# Mutating a nanobody against a DUF3486 family protein

A helix-borne tryptophan, flanked by glutamate and leucine, marks this site on the target, a DUF3486 family protein (possibly one domain of it). All structures and outcomes here come from computer prediction, and no binding was measured.

Target sequence: MVTLIQRRWKIAKLFIGGQMARPSNIDKLPEDVRAELHSELSRTNFTGYEWLSLWLADKGYSVSKSAIQRYAVANKNEILGLQQESRFHQAQLRLNALGVAATISPGKDLGSLKNDADALLKWALFGY

Starting nanobody: EVQLVESGGGLVQAGGSLRLSCVASGIDVGTNPLAWYRQPPGNERDWVATIYRGNTEYADSVKGRFTVSRDNAKNTLYLQMNSLEPEDTATYYCWDYNNRIWGQGTLVTVSS

Backbone model:
Amino acid sequence: MVTLIQRRWKIAKLFIGGQMARPSNIDKLPEDVRAELHSELSRTNFTGYEWLSLWLADKGYSVSKSAIQRYAVANKNEILGLQQESRFHQAQLRLNALGVAATISPGKDLGSLKNDADALLKWALFGY
Amino acid sequence: EVQLVESGGGLVQAGGSLRLSCVASGIDVGTNPLAWYRQPPGNERDWVATIYRGNTEYADSVKGRFTVSRDNAKNTLYLQMNSLEPEDTATYYCWDYNNRIWGQGTLVTVSS
């Protein structure tokens, strides 16, 4: 149940941004699906909108590549880091995953280990 | 090792058709998100089409003329290009989104 304070907080959030943000189909996605979309946008440095549109279509969500691009631009700071300490926390998660990857495959080069670490982190966050 | 090898390019007259192939190794064409891009002479690479599982998307400039398909048994991605125009002249590249790997490209020249 949403309290009056939480309801006022949501309303204030909508007006504090200056121009009212238009709700998008991406805001309606399940949290886990949207989190994976954020991860992919961050991982690809905000590219690949066309395949992400098809990826969402495969999951049963109709979102155009243009809508993904507009969402990504409007939410870039949130996608890259959601909280004051988000960059630091993200760095810690990546280093932890890199350490696990290096333990599993100690002879691999750094580039290969980074790819392994990304896969481990994706699995840990989203279950894939 | 992931490798993409394009072929099937050549010289074709306007209004003609051509089918490009992209033979993949080290990935599964049936499940990986793959794309066709093209680079016109003296220009940047432009997106042409993307396929992921049962879903496709095309650039507006090629909709209705180009079709992406695949043959999972040959692990090959195809681009069927119909009603070709001189503006379609470019080097065509296959792209794997997961491994971020380009093929070497195949040149298509459309003469008027």

Numbering is sequential along each chain, rather than by an antibody scheme. All mutations are in the binder, and each variant is compared with the template, the best design so far.

## Y52N

Binder Tyr52, in CDR2, rests against target Leu54, Trp55 and Asp58. Is Y52N likely to harm binding?

Prediction: Yes, likely harmful. No reliable pose emerges, perhaps because asparagine is too small and polar to cover this patch.

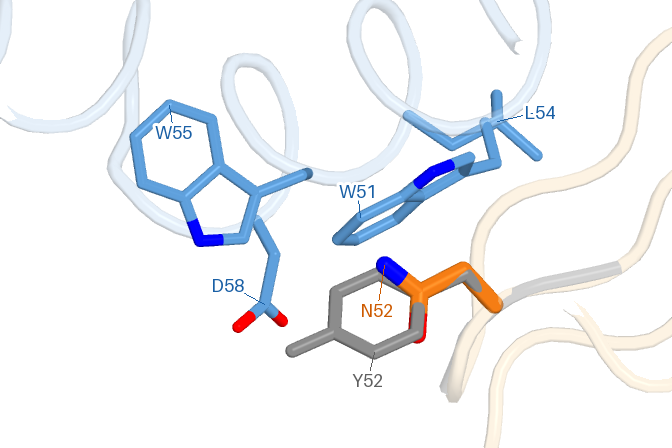
Y52N on the template's pose near target Trp51, Leu54, Trp55 and Asp58, with the old side chain gray, the new orange and target residues blue. Here and below, any dashes link polar atoms that lie close in one sampled model; some don't hold up in repeat predictions, and the text doesn't count them.

## P33I

Binder Pro33, in CDR1, lies against target Trp51. Does P33I retain, exceed or fall short of the template's binding?

Prediction: It falls short. Its placement is uncertain. Proline's compact ring may both fit the tryptophan and stiffen the loop.

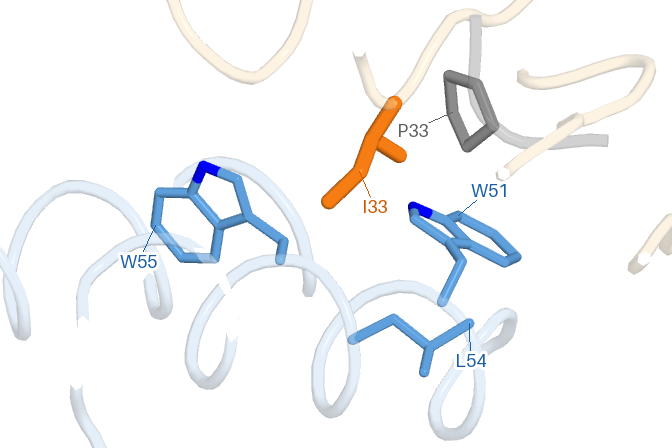
P33I beside target Trp51, Leu54 and Trp55.

## N98K

Binder Asn98, in CDR3, grazes target Arg43. Which binds more tightly, N98K or the template?

Prediction: The variant, which becomes the template. Lys98 makes a backbone hydrogen bond with target Arg43 and leans on target Trp51, whose ring probably suits lysine's long hydrocarbon stem.

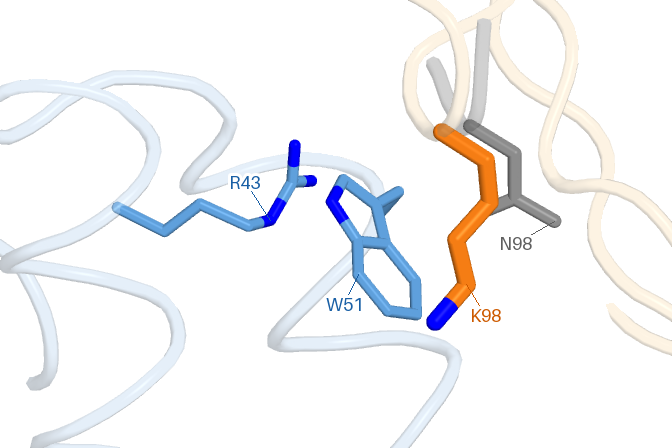
N98K with target Arg43 and Trp51.

## N55L and Y97W

Binder Asn55, in CDR2, contacts target Leu54. Binder Tyr97, in CDR3, covers target Gly48 and Trp51 and hydrogen-bonds to target Glu50. Are these mutations bad news for binding?

Prediction: Yes, bad news. Leu55 adds target Ala57 and Asp58, and Trp97 adds target Thr47, but the hydrogen bond disappears. Binder Trp47 also leaves target Lys65, and binder Thr50 leaves target Glu50. Losing tyrosine's hydroxyl may matter, though neither mutation is tested alone.

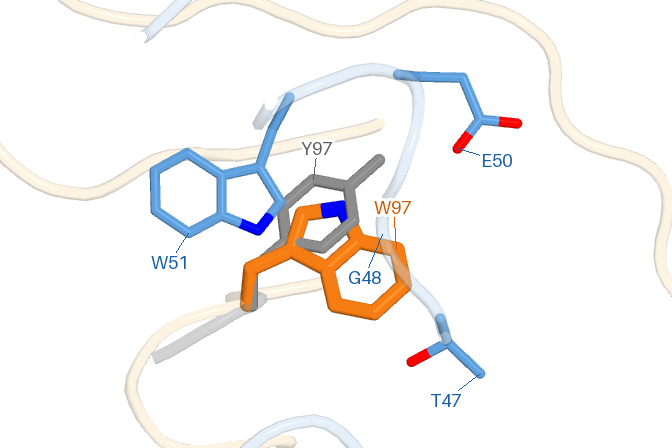
Y97W with target Thr47, Gly48, Glu50 and Trp51, the old binder laid onto the new pose.

## R53K

Binder Arg53, in CDR2, rests on target Asp58 and forms a salt bridge with it. Is binding tighter, looser or the same with R53K?

Prediction: About the same, so the template stays. Lysine loses the packing but keeps the bridge, suggesting that either positive side chain serves.

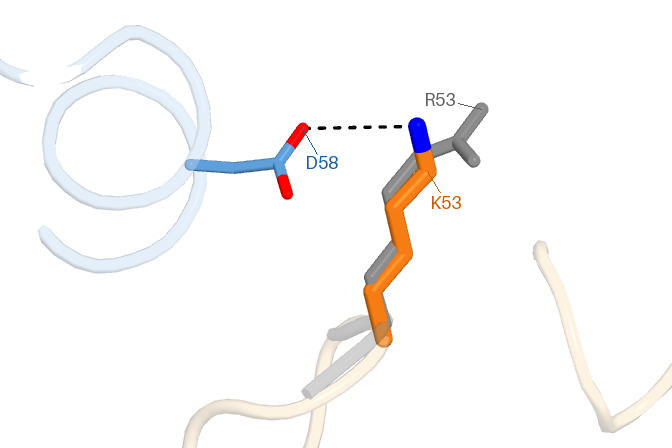
R53K facing target Asp58.

## T56V

Binder Thr56, in CDR2, only brushes target Leu54. If T56V were the only difference, would binding remain the same?

Prediction: Yes, roughly, and the template stays. The similarly shaped valine makes equally faint contact, so the hydroxyl seems dispensable.

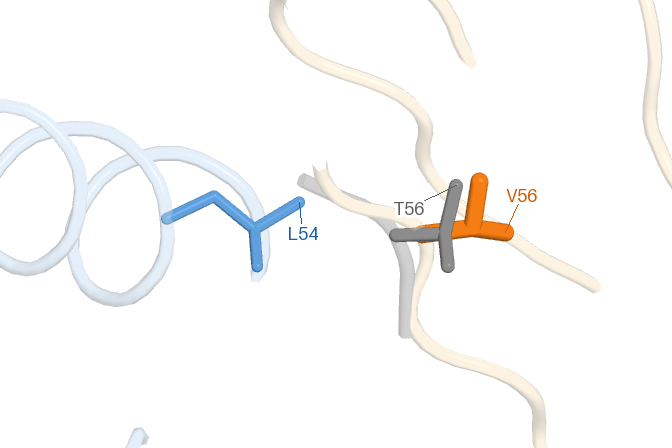
T56V near target Leu54.

## P33I, T50S and K98G

Binder Pro33, Thr50 (CDR2) and Lys98 all touch target Trp51. Thr50 also meets target Glu50 and Leu54, and Lys98 has its backbone bond to target Arg43. Is this combination likely to be harmful?

Prediction: Yes, very harmful. No dependable pose is found. P33I is unfavorable alone, and trimming the other side chains may uncover the tryptophan further.

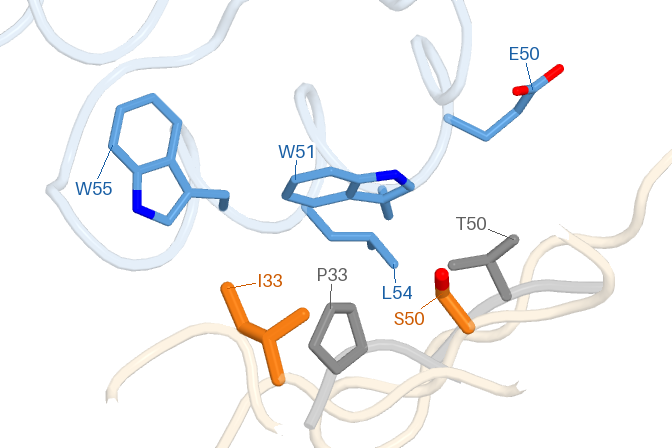
T50S and P33I with target Glu50, Trp51, Leu54 and Trp55.

## E57L

Binder Glu57, in CDR2, sits against target Leu54. Does E57L retain, exceed or fall short of the template's binding?

Prediction: It exceeds it and becomes the template. Leu57 contacts target Glu50, Leu54 and Lys65. It probably offers the target's leucine a better nonpolar partner while removing a negative charge near target Glu50.

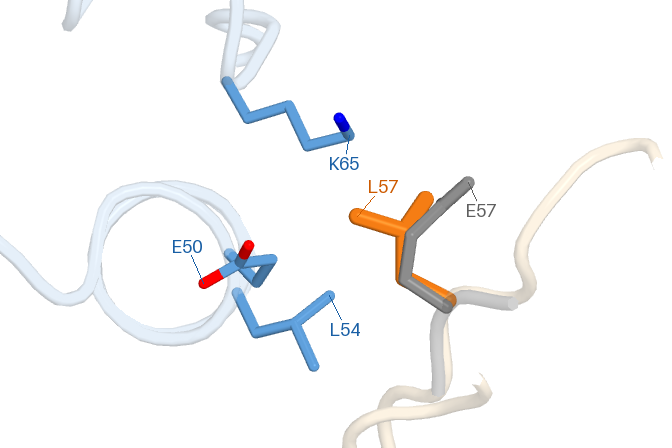
E57L with target Glu50, Leu54 and Lys65.

## Y52W

Binder Tyr52 now spans target Trp51, Leu54, Trp55 and Asp58. Which binds more tightly, Y52W or the template?

Prediction: The template, by a wide margin. Trp52 touches the same residues, and binder Arg100 gains target Thr44. However, binder Arg53 stops packing on target Asp58, binder Leu57 leaves target Lys65, and binder Lys98 loses a salt bridge to target Glu40. The larger ring may unsettle the surrounding fit.

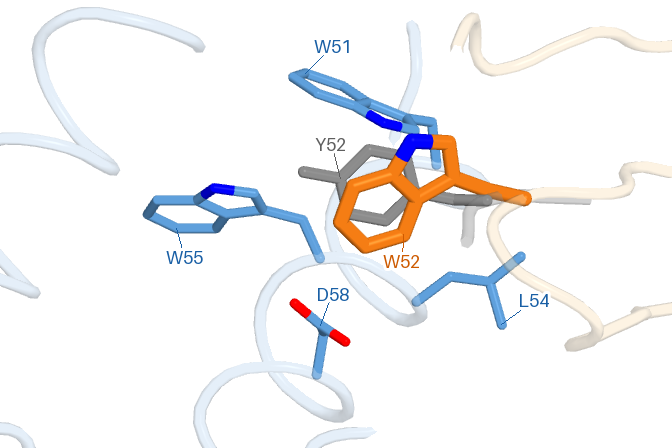
Y52W with target Trp51, Leu54, Trp55 and Asp58.

## P33N

Asparagine replaces binder Pro33, which abuts target Trp51. Is that bad news for binding?

Prediction: Yes, very bad news. The binder finds no convincing position. A polar amide plausibly replaces neither proline's nonpolar surface nor its rigidity.

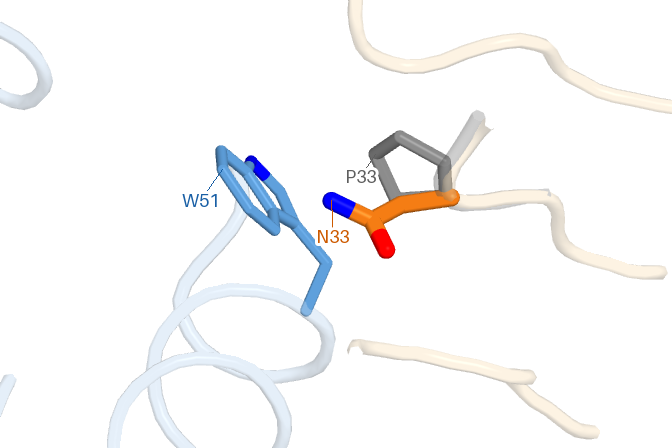
P33N on the template's pose beside target Trp51.

## P33Y

Tyrosine takes the place of binder Pro33 next to target Trp51. Is binding tighter, looser or the same?

Prediction: Much looser. Again the pose is unresolved. Aromatic rings can stack, but this position appears to need proline's particular shape.

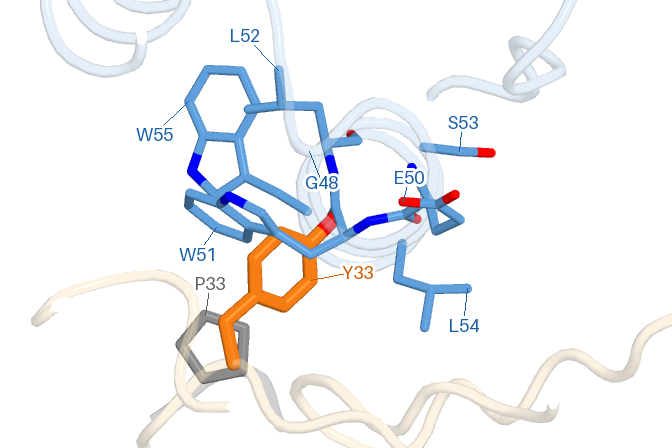
P33Y on the template's pose near target Glu50, Trp51, Leu54 and Trp55.

## P33E and R100Y

Binder Pro33 contacts target Trp51, while binder Arg100, in CDR3, hydrogen-bonds to target Thr47. With only these mutations, would binding remain the same?

Prediction: No, it would fall sharply. No trustworthy pose results. Given the other proline replacements, P33E is the likelier cause, but neither mutation is isolated.

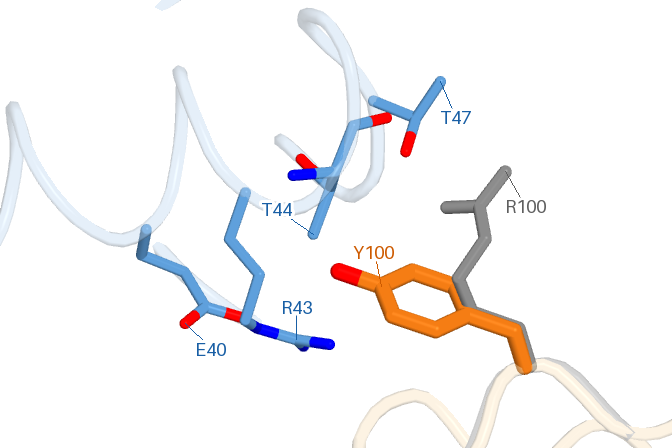
R100Y on the template's pose with target Glu40, Arg43, Thr44 and Thr47.

## L57F

Binder Leu57 touches target Glu50, Leu54 and Lys65. Is L57F likely to harm binding?

Prediction: Yes, likely harmful. The pose shifts, and Phe57 trades target Lys65 for target Trp51. In the binder's framework, Tyr37 meets target Arg43, and Trp47 moves from target Glu50 and Lys65 to target Thr44 and Gly48. Binder Thr50 also loses target Glu50. The ring seems too bulky for the previous arrangement.

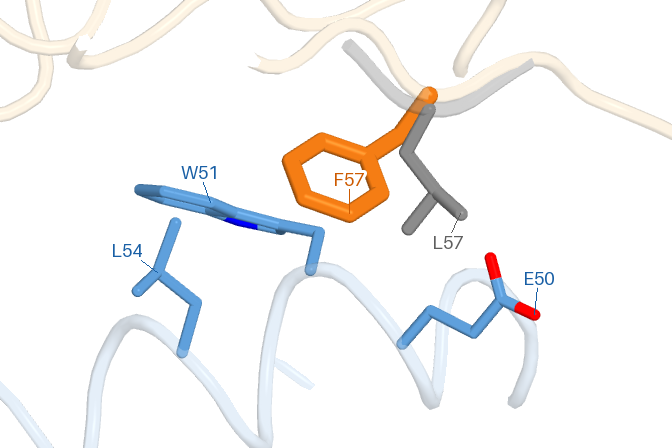
L57F with target Glu50, Trp51 and Leu54, the old binder laid onto the new pose.

## R53K and R100L

Binder Arg53 packs and pairs with target Asp58, and binder Arg100 hydrogen-bonds to target Thr47. Does this variant retain, exceed or fall short of the template's binding?

Prediction: It exceeds it, and both mutations enter the template. Lys53 keeps the salt bridge, Leu100 just skims target Arg43 and Thr44, and binder Tyr97 gains a backbone hydrogen bond with target Arg43. The earlier neutral R53K result points toward R100L, perhaps through removing a positive charge near the target's arginine, though R100L is untested alone.

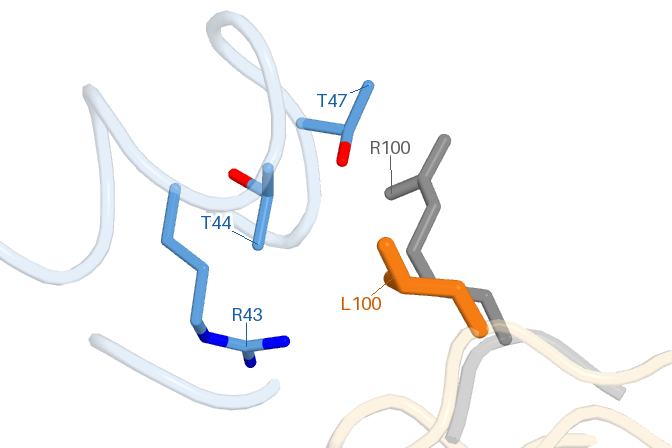
R100L with target Arg43, Thr44 and Thr47.

## P33A, N55S and L57Y

Binder Pro33 meets target Trp51, binder Asn55 meets target Leu54, and binder Leu57 now touches target Glu50 and Leu54. Which binds more tightly, this variant or the template?

Prediction: The template, by far. The new residues keep those partners, Tyr57 adds target Lys65, and binder Lys53 settles against target Asp58. Yet binder Trp47, Thr50 and Lys98 lose target Lys65, Leu54 and Trp51, respectively. Replacing the proline and enlarging binder position 57 are both plausible causes.

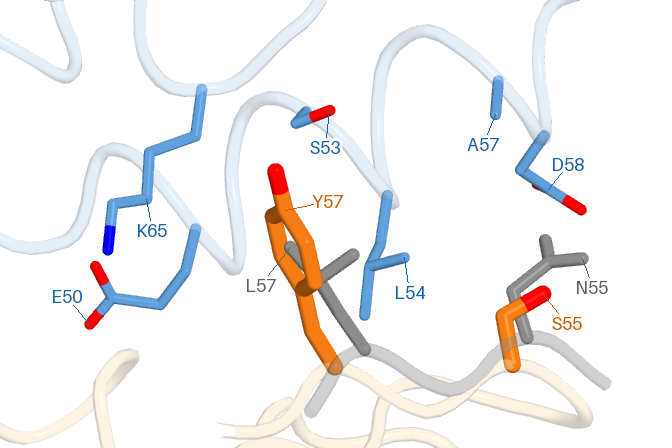
L57Y and N55S with target Glu50, Ser53, Leu54, Ala57, Asp58 and Lys65.

## T50Q and I51T

Binder Thr50 nestles against target Glu50, Trp51 and Leu54, while binder Ile51, also in CDR2, grazes target Leu54. Is this pair bad news for binding?

Prediction: Yes, bad news. Thr51 still grazes target Leu54, but Gln50 and binder Asn55 lose it. Binder Trp47 leaves target Lys65, and binder Tyr97 gains target Thr47 but loses its hydrogen bond to target Glu50. Glutamine may be too long here, although I51T could also disturb the loop.

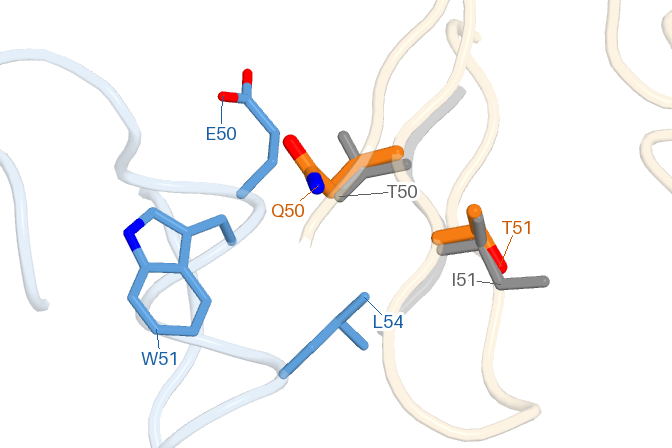
T50Q and I51T with target Glu50, Trp51 and Leu54.

## G30S, T31I and N55H

Binder Gly30 and Thr31, in CDR1, make no lasting target contact, while binder Asn55 touches target Leu54. Is binding tighter, looser or the same with these mutations?

Prediction: Tighter, and all are kept. Ser30 and Ile31 still lack stable contacts. His55 lies across target Leu54, Ala57 and Asp58 and hydrogen-bonds to that aspartate. Its polar ring is a plausible source of the gain, but the CDR1 mutations could act indirectly.

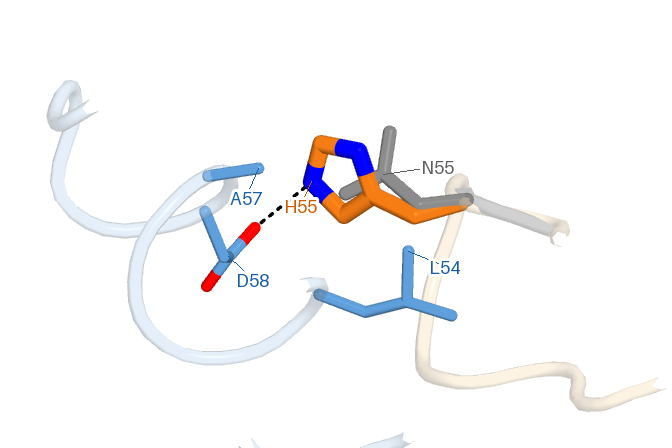
N55H with target Leu54, Ala57 and Asp58.

## What this target wants

The best design carries G30S, T31I, R53K, N55H, E57L, N98K and R100L. It is predicted to bind far better than the starting nanobody, with moderate confidence in its interface.

Final sequence: EVQLVESGGGLVQAGGSLRLSCVASGIDVSINPLAWYRQPPGNERDWVATIYKGHTLYADSVKGRFTVSRDNAKNTLYLQMNSLEPEDTATYYCWDYKNLIWGQGTLVTVSS

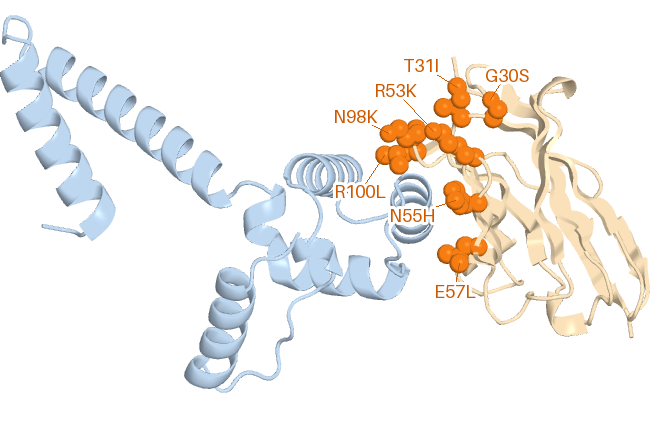
The final complex, with the target pale blue, the binder pale orange and side chains that differ from the start as orange spheres.

The predictions favor a close fit around target Trp51 and Leu54. On the binder, that means proline at 33, a compact threonine at 50, tyrosine at 52 and a medium nonpolar leucine at 57. Binder Tyr97 combines packing on the tryptophan with a hydrogen bond to target Glu50, while framework Trp47 rests on target Glu50 and Lys65.

At the edges, they favor polar partners for the target's acids. Target Asp58 takes arginine or lysine at binder position 53 and a hydrogen bond from binder His55. Binder Lys98 bridges to target Glu40 and lies on target Trp51, despite the like charge of target Arg43 nearby. Binder position 56 accepts threonine or valine.

The predictions argue against replacing binder Pro33, making binder Tyr52 smaller or larger, or putting an aromatic ring at binder position 57. Here, extra bulk often appears to cost contacts elsewhere.